The target was a transcriptional regulator from Methanosarcinales: MLSDLKIDKEVDLKGNICPYNFVLAKQALHELSKGDVLKLVVDDPLAVTEVPRGMEADGHKIMSVKQINKTDWEIVIQKKE

The starting binder was an antibody Fv: VH: QVQLVQSGAEVKKPGSSVKVSCKASGGNFNTDGIIWVRQAPGQGLEWMGRIIHLFDFTNYAQKFQGRVTITADKSTTTAYMELSSLRSEDTAVYYCAREPPIDLAGSIADWGQGTLVTVSS VL: DIQMTQSPSTLSASVGDRVTITCRASQSGSKYRAWYQQKPGKAPKLLIYKASNLESGVPSRFSGSGSGTEFTLTISSLQPDDFATYYCQQMDGYTSTFGQGTKLEIK

Backbone model:
Amino acid sequence: MLSDLKIDKEVDLKGNICPYNFVLAKQALHELSKGDVLKLVVDDPLAVTEVPRGMEADGHKIMSVKQINKTDWEIVIQKKE
Amino acid sequence: QVQLVQSGAEVKKPGSSVKVSCKASGGNFNTDGIIWVRQAPGQGLEWMGRIIHLFDFTNYAQKFQGRVTITADKSTTTAYMELSSLRSEDTAVYYCAREPPIDLAGSIADWGQGTLVTVSS
Amino acid sequence: DIQMTQSPSTLSASVGDRVTITCRASQSGSKYRAWYQQKPGKAPKLLIYKASNLESGVPSRFSGSGSGTEFTLTISSLQPDDFATYYCQQMDGYTSTFGQGTKLEIK
């Protein structure tokens, strides 16, 4: 089941705007090992498109993007090898 | 309390470059954005660009792409804006300002005092 | 980069008047909208952030609204201190644009 995905780190980025969402997510991935999985929570609709776009451009894999309530989204990213 | 202190006024000839400094105190130099905004005499505000020192992440307005370079020095908590190939239309007051990642959603409450750059023959 | 059109360029009004200043953007970016007041020789002062939130210390006669590509600043009852130039701003992705300004003058 996809619900069995191991999350190596979770970061709450609610309140941040772009590009700060991307820059802070990049810092969090920098602290992880290759292949590790990062989960972000964001409340900026722009981040829902811009963070995945920037992370894919850096070579990382976007595992999922989903809305978890009226104002918040969850983005799951696997650090590149 | 955030303070932004800029270098003094400059007089430049057309075709030269200018580099304005902006020393920041207070706030978080790594994660706060430092933006540059200019205002020609009697004219409106123009957003020029930003740096976030973390990863030296920069963004420039299309109008200034290729002429502006924004840098930062963590050891002195100072940002710099360099504008090249100066023309008389570049005569303006140049402001730096702090762009916070949260609280004001990037809106600008903290401004430097401004630096007048005059471009004349 | 987006295009911003602010109107009117100059507005003459009397103390006690209700005034509205409008900005139109070429693209929507409603969460990232701000309004500034500037007096001669001074740096701009933030009035409204996130389209409709009052900055600390700003009188409640100022309000911001709008959606899509159009947003407004309203001053419900002008006071002498309100005669100044006003700028809108929209952030869009990684860049930002100011409107060209509205000079609010005493009639």
């Amino acid at each position: 089941m996809l619900s069995d995905l191991k999350i190596d780190k979770e970061v709450d980025l609610k309140g941040n705007i772009c590009p700060y969402n991307f820059v802070l997510a990049k810092q969090a991935l920098h602290e992880l090992s290759k292949g590790d999985v990062l989960k972000l929570v964001v409340d900026d609709p722009l981040a829902v498109t811009e963070v995945p776009r920037g992370m894919e451009a850096d070579g990382h894999k976007i595992m999922s993007v989903k809305q978890i309530n009226k104002t918040d989204w969850e983005i799951v990213i696997q650090k590149k090898e | 309390q955030v303070q932004l202190v800029q270098s003094g006024a400059e007089v430049k000839k057309p075709g030269s470059s200018v580099k304005v400094s902006c020393k920041a105190s207070g706030g978080n130099f790594n994660t706060d954005g430092i933006i540059w905004v200019r205002q020609a005499p009697g004219q409106g505000l123009e957003w020029m660009g930003r740096i976030i020192h973390l990863f030296d992440f920069t963004n420039y307005a299309q109008k200034f792409q290729g002429r502006v370079t924004i840098t930062a020095d963590k050891s002195t908590t100072t940002a710099y804006m360099e504008l090249s190939s100066l023309r008389s239309e570049d005569t303006a007051v140049y402001y730096c300002a702090r762009e916070p990642p949260i609280d004001l959603a990037g809106s600008i409450a903290d401004w430097g005092q401004g630096t007048l750059v005059t471009v004349s023959s | 980069d987006i295009q911003m059109t602010q109107s009117p360029s100059t507005l003459s009004a009397s103390v006690g008047d209700r005034v509205t200043i409008t900005c139109r953007a070429s693209q929507s970016g409603s969460k990232y909208r701000a309004w500034y007041q500037q007096k001669p020789g001074k740096a701009p002062k933030l009035l409204i952030y996130k389209a409709s939130n009052l900055e600390s210390g700003v009188p409640s006669r100022f309000s911001g609204s709008g959606s899509g590509t159009e947003f407004t600043l309203t001053i419900s009852s002008l006071q002498p201190d309100d005669f100044a130039t006003y700028y809108c701003q929209q952030m869009d992705g990684y860049t930002s644009t100011f409107g060209q300004g509205t000079k609010l003058e005493i009639k």

Let's begin with the site. A helical stretch of the target presented Pro19, Tyr20, Phe22, Val23, Leu24, Lys26 and Gln27, beside a loop running from Gly15 to Cys18, with Asp43, Leu46 and Glu50 nearby. The antibody's heavy chain (HC) lay against the helix, while its light chain (LC) reached Ile17, Pro19, Asp43 and Asp44.

I'll mark antibody residues HC or LC, numbered sequentially along each chain; unmarked residues are the target's. Every structure and binding change here came from a prediction model's assessment, and none was measured. Each variant was built on the best design so far, the parent.

## Variant 1

Given HC G33F, the antibody was predicted to bind worse. HC Gly33 had hydrogen-bonded to Tyr20 through its backbone, and with phenylalanine the model found no reliable pose. So close an approach probably left no room for a ring.

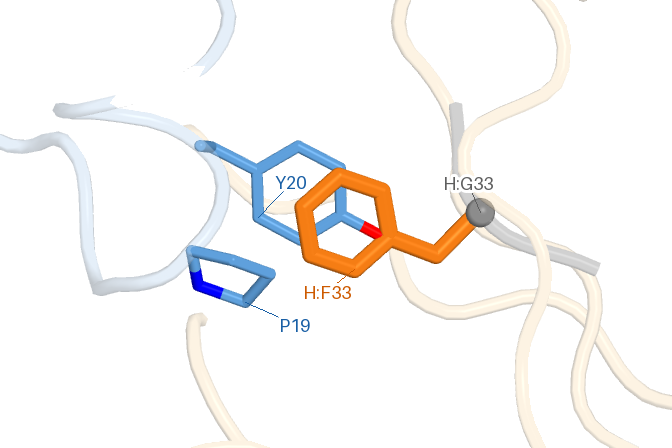
HC G33F laid onto the parent's pose near Pro19 and Tyr20, with the old side chain gray, the new one orange and target residues blue, as in all close-ups. Each close-up shows one of several predicted models, with close polar atoms joined by dashes; the text follows the consensus of the predictions, so the two can differ.

## Variant 2

For HC P101A, the model expected binding to rise. Proline had rested against Tyr20; alanine kept that contact and added Leu24. HC Thr31 also reached Leu24, HC Ile52 met Pro19, and LC Tyr32 hydrogen-bonded to Asp43. Removing proline's rigid ring may have let the loop settle. This became the parent.

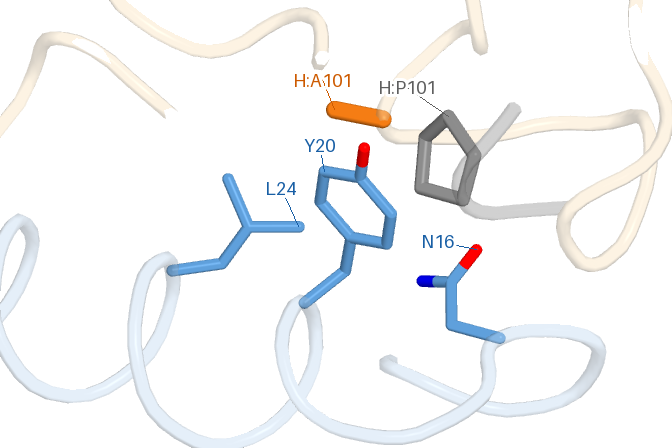
HC P101A with Asn16, Tyr20 and Leu24.

## Variant 3

Versus the parent, HC L54Q, F57W and G106R with LC Y94F bound far worse in the prediction. No dependable pose emerged. Three mutations altered side chains lying against the target, at Val23, Pro19 and their neighbours, so I can't single one out.

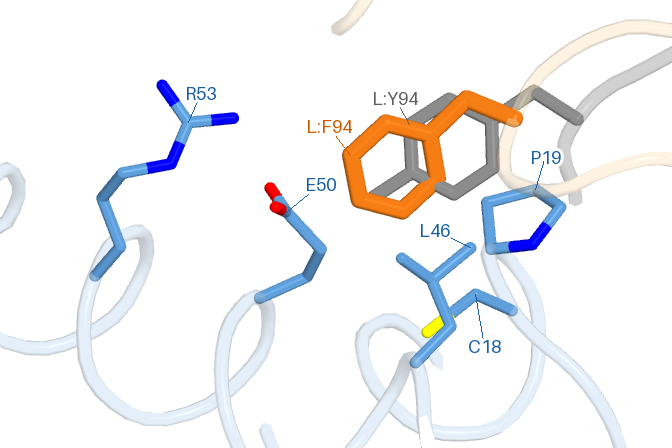
LC Y94F with Cys18, Pro19, Leu46, Glu50 and Arg53.

## Variant 4

With HC I52V, F57T, A101I and I102L, the antibody looked likely to bind far worse. The model could not place it confidently. Two side chains covering Pro19 and Val23 shrank while the one beside Tyr20 grew, so lost packing and crowding were both plausible.

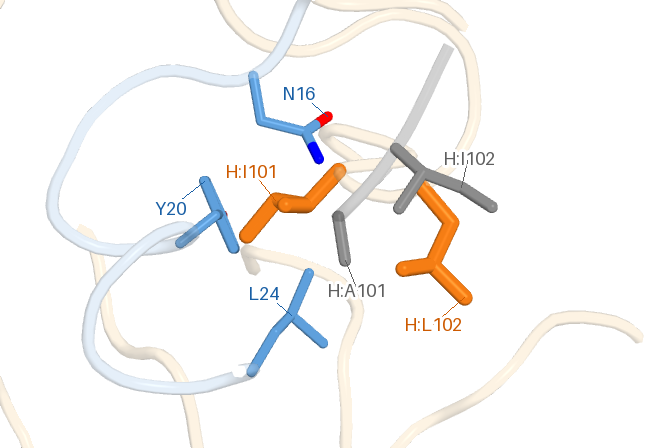
HC A101I and I102L laid onto the parent's pose, with Asn16, Tyr20 and Leu24.

## Variant 5

For HC G33L, F55Y, E99I and G106Y, expected binding fell sharply. The pose was again uncertain. Isoleucine could not reproduce the side-chain hydrogen bond from HC Glu99 to Tyr20, and HC Gly33 again gained bulk, though neither effect was isolated.

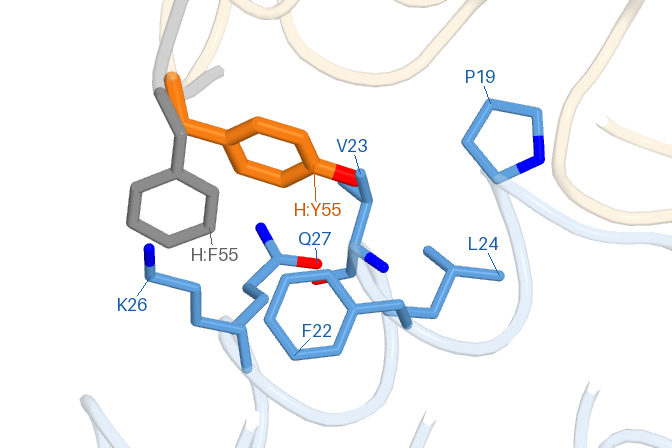
HC F55Y laid onto the parent's pose, with Pro19, Phe22, Val23, Leu24, Lys26 and Gln27.

## Variant 6

Against the parent, HC N30S, A101R and I102V with LC G93S gave far weaker predicted binding. There was no trustworthy pose to inspect. One suspect was the long, charged arginine, placed where alanine had fitted against Tyr20 and Leu24.

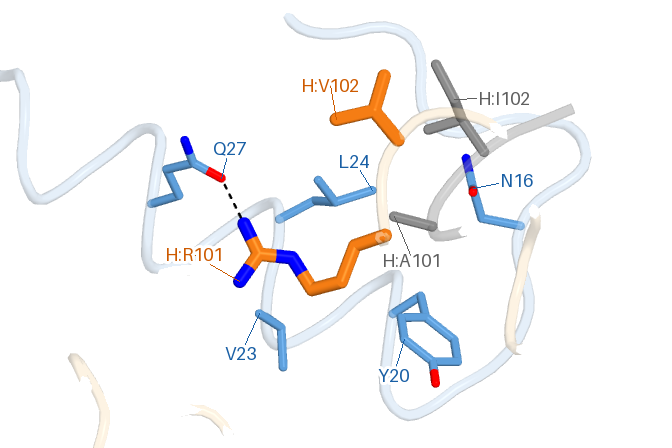
HC A101R and I102V with Asn16, Tyr20, Val23, Leu24 and Gln27.

## Variant 7

Given HC F55H, E99S and D103E with LC Y94F, the antibody was expected to bind far worse. Its placement was unresolved. Serine was probably too short to replace HC Glu99 at Tyr20, but the rings facing Lys26 and Pro19 had changed too.

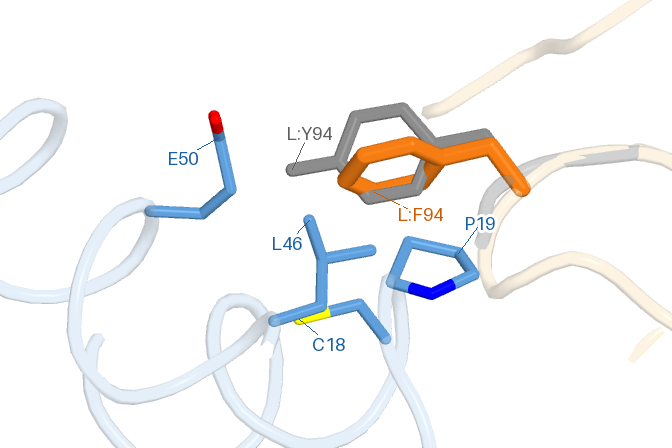
LC Y94F laid onto the parent's pose, with Cys18, Pro19, Leu46 and Glu50.

## Variant 8

For HC I52V, F57L, A101G and G106A, the model expected a large drop in binding. Here we could see the interface thin out. HC Val52 lost Pro19, HC Leu57 lost Val23, and HC Gly101 only grazed Tyr20 and Leu24. The backbone hydrogen bond between HC Glu99 and Tyr20 also disappeared. Together, the smaller side chains apparently left the helix poorly covered.

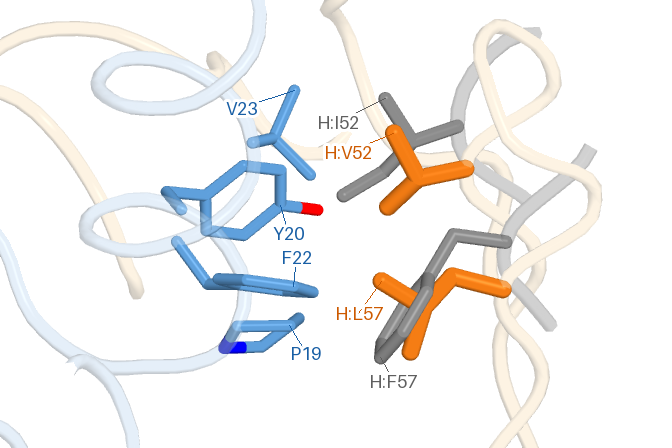
HC I52V and F57L with Pro19, Tyr20, Phe22 and Val23.

## Variant 9

Relative to the parent, LC Y94V bound worse in the model. Tyrosine had spanned Cys18, Pro19 and Leu46, whereas valine reached only Pro19. The shorter side chain seemingly gave up packing and offered nothing in exchange.

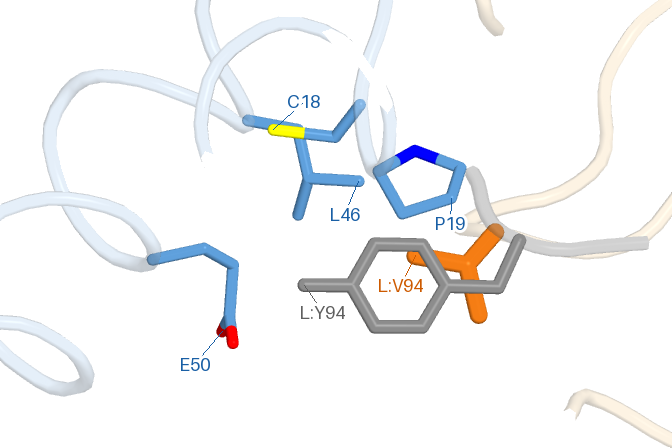
LC Y94V with Cys18, Pro19, Leu46 and Glu50.

## Variant 10

With HC F57W, I102T and A105R and LC Y32P, the antibody was likely to bind worse, by the model's account. HC Trp57 traded Pro19 for Phe22, and HC Thr102 loosened from Asn16. LC Pro32 kept Ile17 but lost tyrosine's hydrogen bond to Asp43. A new hydrogen bond from HC Arg105 to the Gly15 backbone apparently did not compensate.

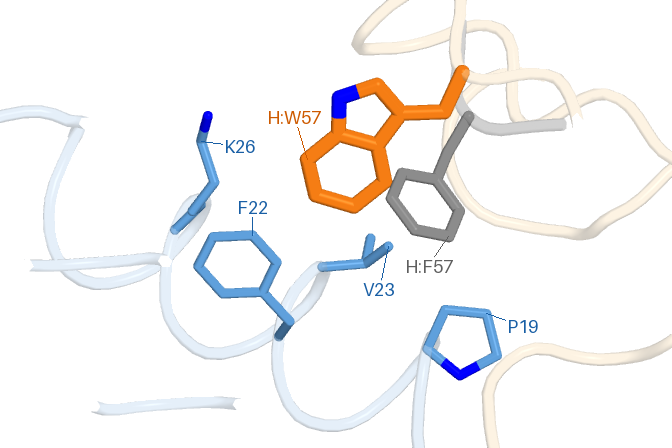
HC F57W with Pro19, Phe22, Val23 and Lys26.

## Variant 11

For LC Y94H, the model expected binding to hold. Histidine surrendered tyrosine's packing but hydrogen-bonded to Glu50, while a few contacts elsewhere slipped. Unlike valine, it offered a polar interaction, which may have balanced the losses. The parent stayed, still carrying only HC P101A.

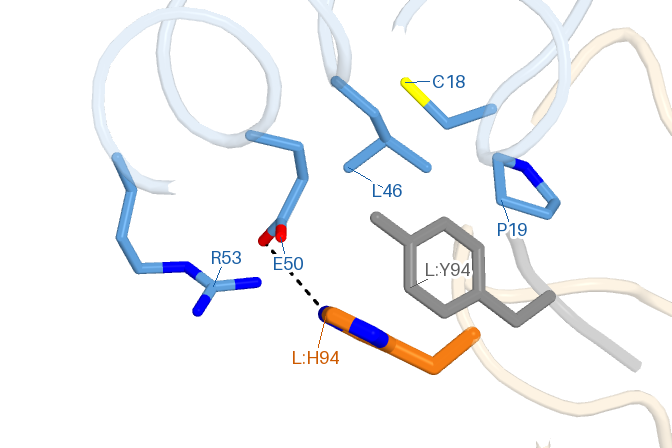
LC Y94H with Cys18, Pro19, Leu46, Glu50 and Arg53.

## Variant 12

Versus the parent, HC A101S and I102K with LC M91Y and Y94H were predicted to bind better. HC Ser101 gave up Leu24 but stayed against Tyr20, hydrogen-bonded to Asn16 and paired backbones with Ile17. HC Lys102 lay along Gly15 and Asn16. LC Tyr91 kept methionine's Ile17 contact and added a hydrogen bond to the Cys18 backbone, while LC His94 only brushed Glu50 and Arg53.

Notice how much of this involved the target's loop, whose exposed backbone suited polar partners. That may explain the gain, though no single mutation could claim it. All four were carried forward.

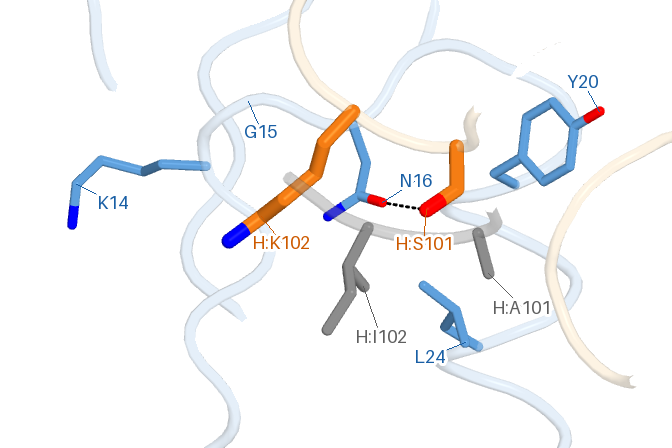
HC A101S and I102K with Lys14, Gly15, Asn16, Tyr20 and Leu24.

## Variant 13

Given HC F55Y, S101I and A105F with LC G93I, the antibody was predicted to bind far worse. No convincing pose remained. Isoleucine removed the hydroxyl of HC Ser101, and all four mutations added bulk, three of them near the target's loop, suggesting crowding.

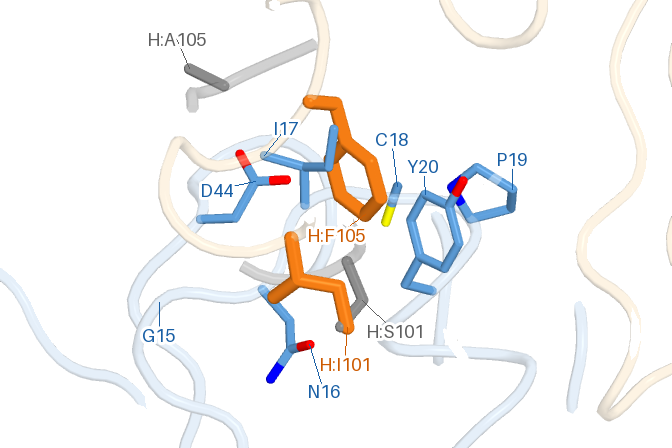
HC S101I and A105F laid onto the parent's pose, with Gly15 through Tyr20 and Asp44.

## Variant 14

For HC N30S and F55I with LC G29S and G93S, expected binding rose. The pose shifted. HC Phe55 had lain against Lys26 and Gln27; isoleucine instead met Phe22 and Val23, a natural hydrophobic match. HC Leu54 took over Lys26 and HC Thr31 reached Val23 and Gln27, although HC Ile52 and Leu54 left Val23. The new serines made little or no contact, so any part they played was unclear. This set joined the parent.

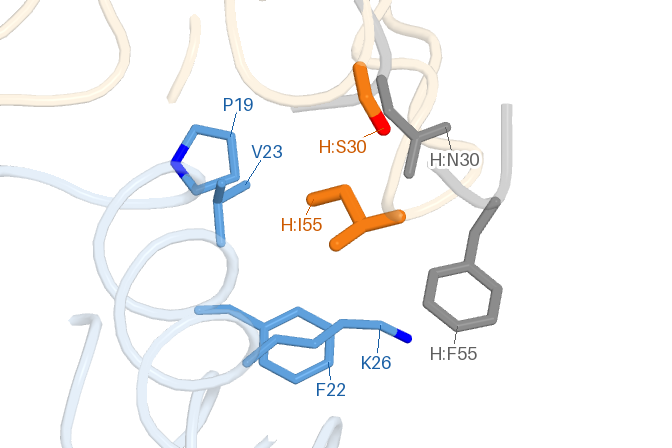
HC F55I and N30S, with the parent laid onto the variant's pose, beside Pro19, Phe22, Val23 and Lys26.

## Variant 15

Compared with the parent, HC D32S, R50G and F57L with LC Y91F had weaker modelled binding. LC Phe91 touched Ile17 and Pro19 but lacked the hydroxyl for bonding to the Cys18 backbone. HC Leu57 kept Pro19, and the other two positions had been peripheral to the contact surface. The missing hydrogen bond was a plausible cause, though never tested alone.

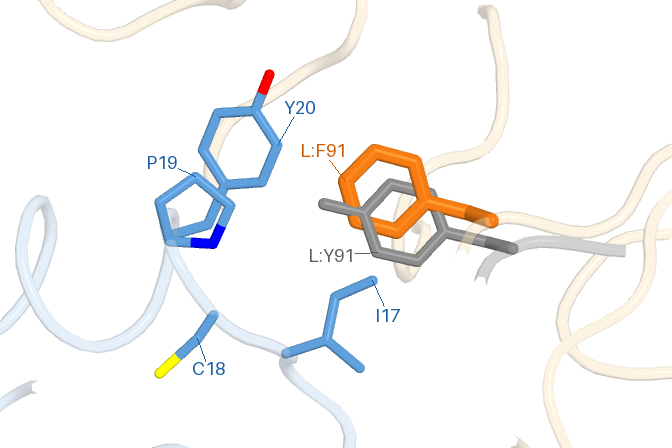
LC Y91F with Ile17, Cys18, Pro19 and Tyr20.

## Variant 16

With LC H94W, the antibody was expected to bind far worse. In this parent, histidine sat against Cys18 and Pro19 and hydrogen-bonded to Glu50. Tryptophan still touched Pro19 and Glu50 but lost Cys18 and the hydrogen bond, and the salt bridge from LC Lys31 to Asp43 broke. The larger ring may have displaced the light chain.

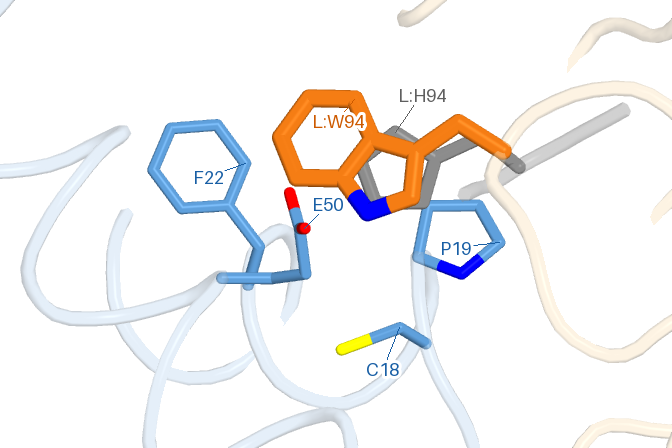
LC H94W, with the parent laid onto the variant's pose, beside Cys18, Pro19, Phe22 and Glu50.

## Variant 17

For HC L54Y, the model expected binding to stay about level. Leucine had touched only Lys26; tyrosine added Val23, Gln27 and a backbone hydrogen bond with Lys26. Those extra contacts left the flat result unexplained, and the parent was retained.

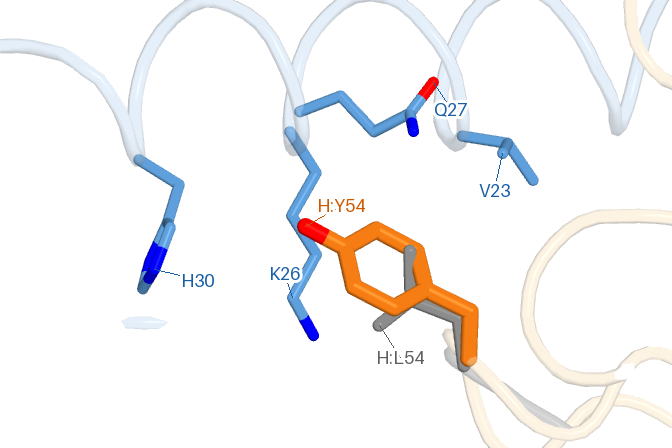
HC L54Y with Val23, Lys26, Gln27 and His30.

## The design and its target

The best design was variant 14: VH: QVQLVQSGAEVKKPGSSVKVSCKASGGNFSTDGIIWVRQAPGQGLEWMGRIIHLIDFTNYAQKFQGRVTITADKSTTTAYMELSSLRSEDTAVYYCAREPSKDLAGSIADWGQGTLVTVSS VL: DIQMTQSPSTLSASVGDRVTITCRASQSSSKYRAWYQQKPGKAPKLLIYKASNLESGVPSRFSGSGSGTEFTLTISSLQPDDFATYYCQQYDSHTSTFGQGTKLEIK

It carried HC N30S, F55I, P101S and I102K, and LC G29S, M91Y, G93S and Y94H. Its predicted binding was far better than the start's, with a confidently modelled interface.

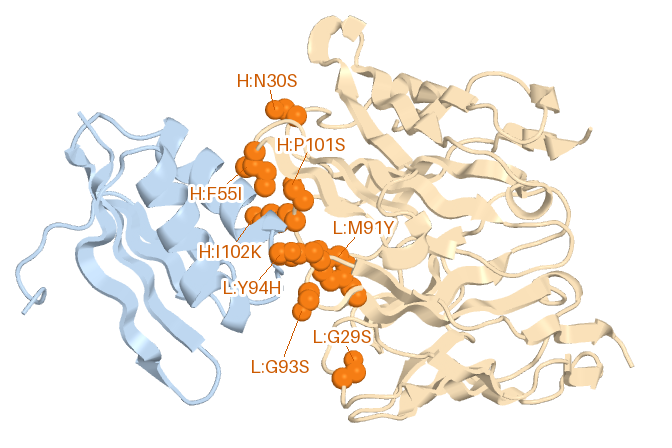
The final complex, with the target pale blue, the binder pale orange and side chains that differ from the start as orange spheres.

So what did the predictions favor? Around Tyr20, they favored a close fit: glycine at HC 33, hydrogen-bonding glutamate at HC 99, and a small side chain, alanine or serine, at HC 101. Over Pro19, Phe22 and Val23, they favored hydrophobic cover from HC Ile52, Ile55 and Phe57, while HC 54 accepted leucine or tyrosine.

Along the loop, the favored design combined packing on Ile17, from LC Tyr32 and Tyr91, with hydrogen bonds from LC Lys50, HC Asp103 and LC Tyr91 to Gly15, Asn16 and Cys18. LC Lys31 paired with Asp43. LC 94 suited a medium-sized ring, either tyrosine for packing or histidine for reaching Glu50.

The clearest things to avoid, from single mutations, were phenylalanine at HC 33 and valine or tryptophan at LC 94. Combined mutations also argued, less directly, against bulk at HC 101, replacing HC Glu99, and trimming several helix-facing side chains at once.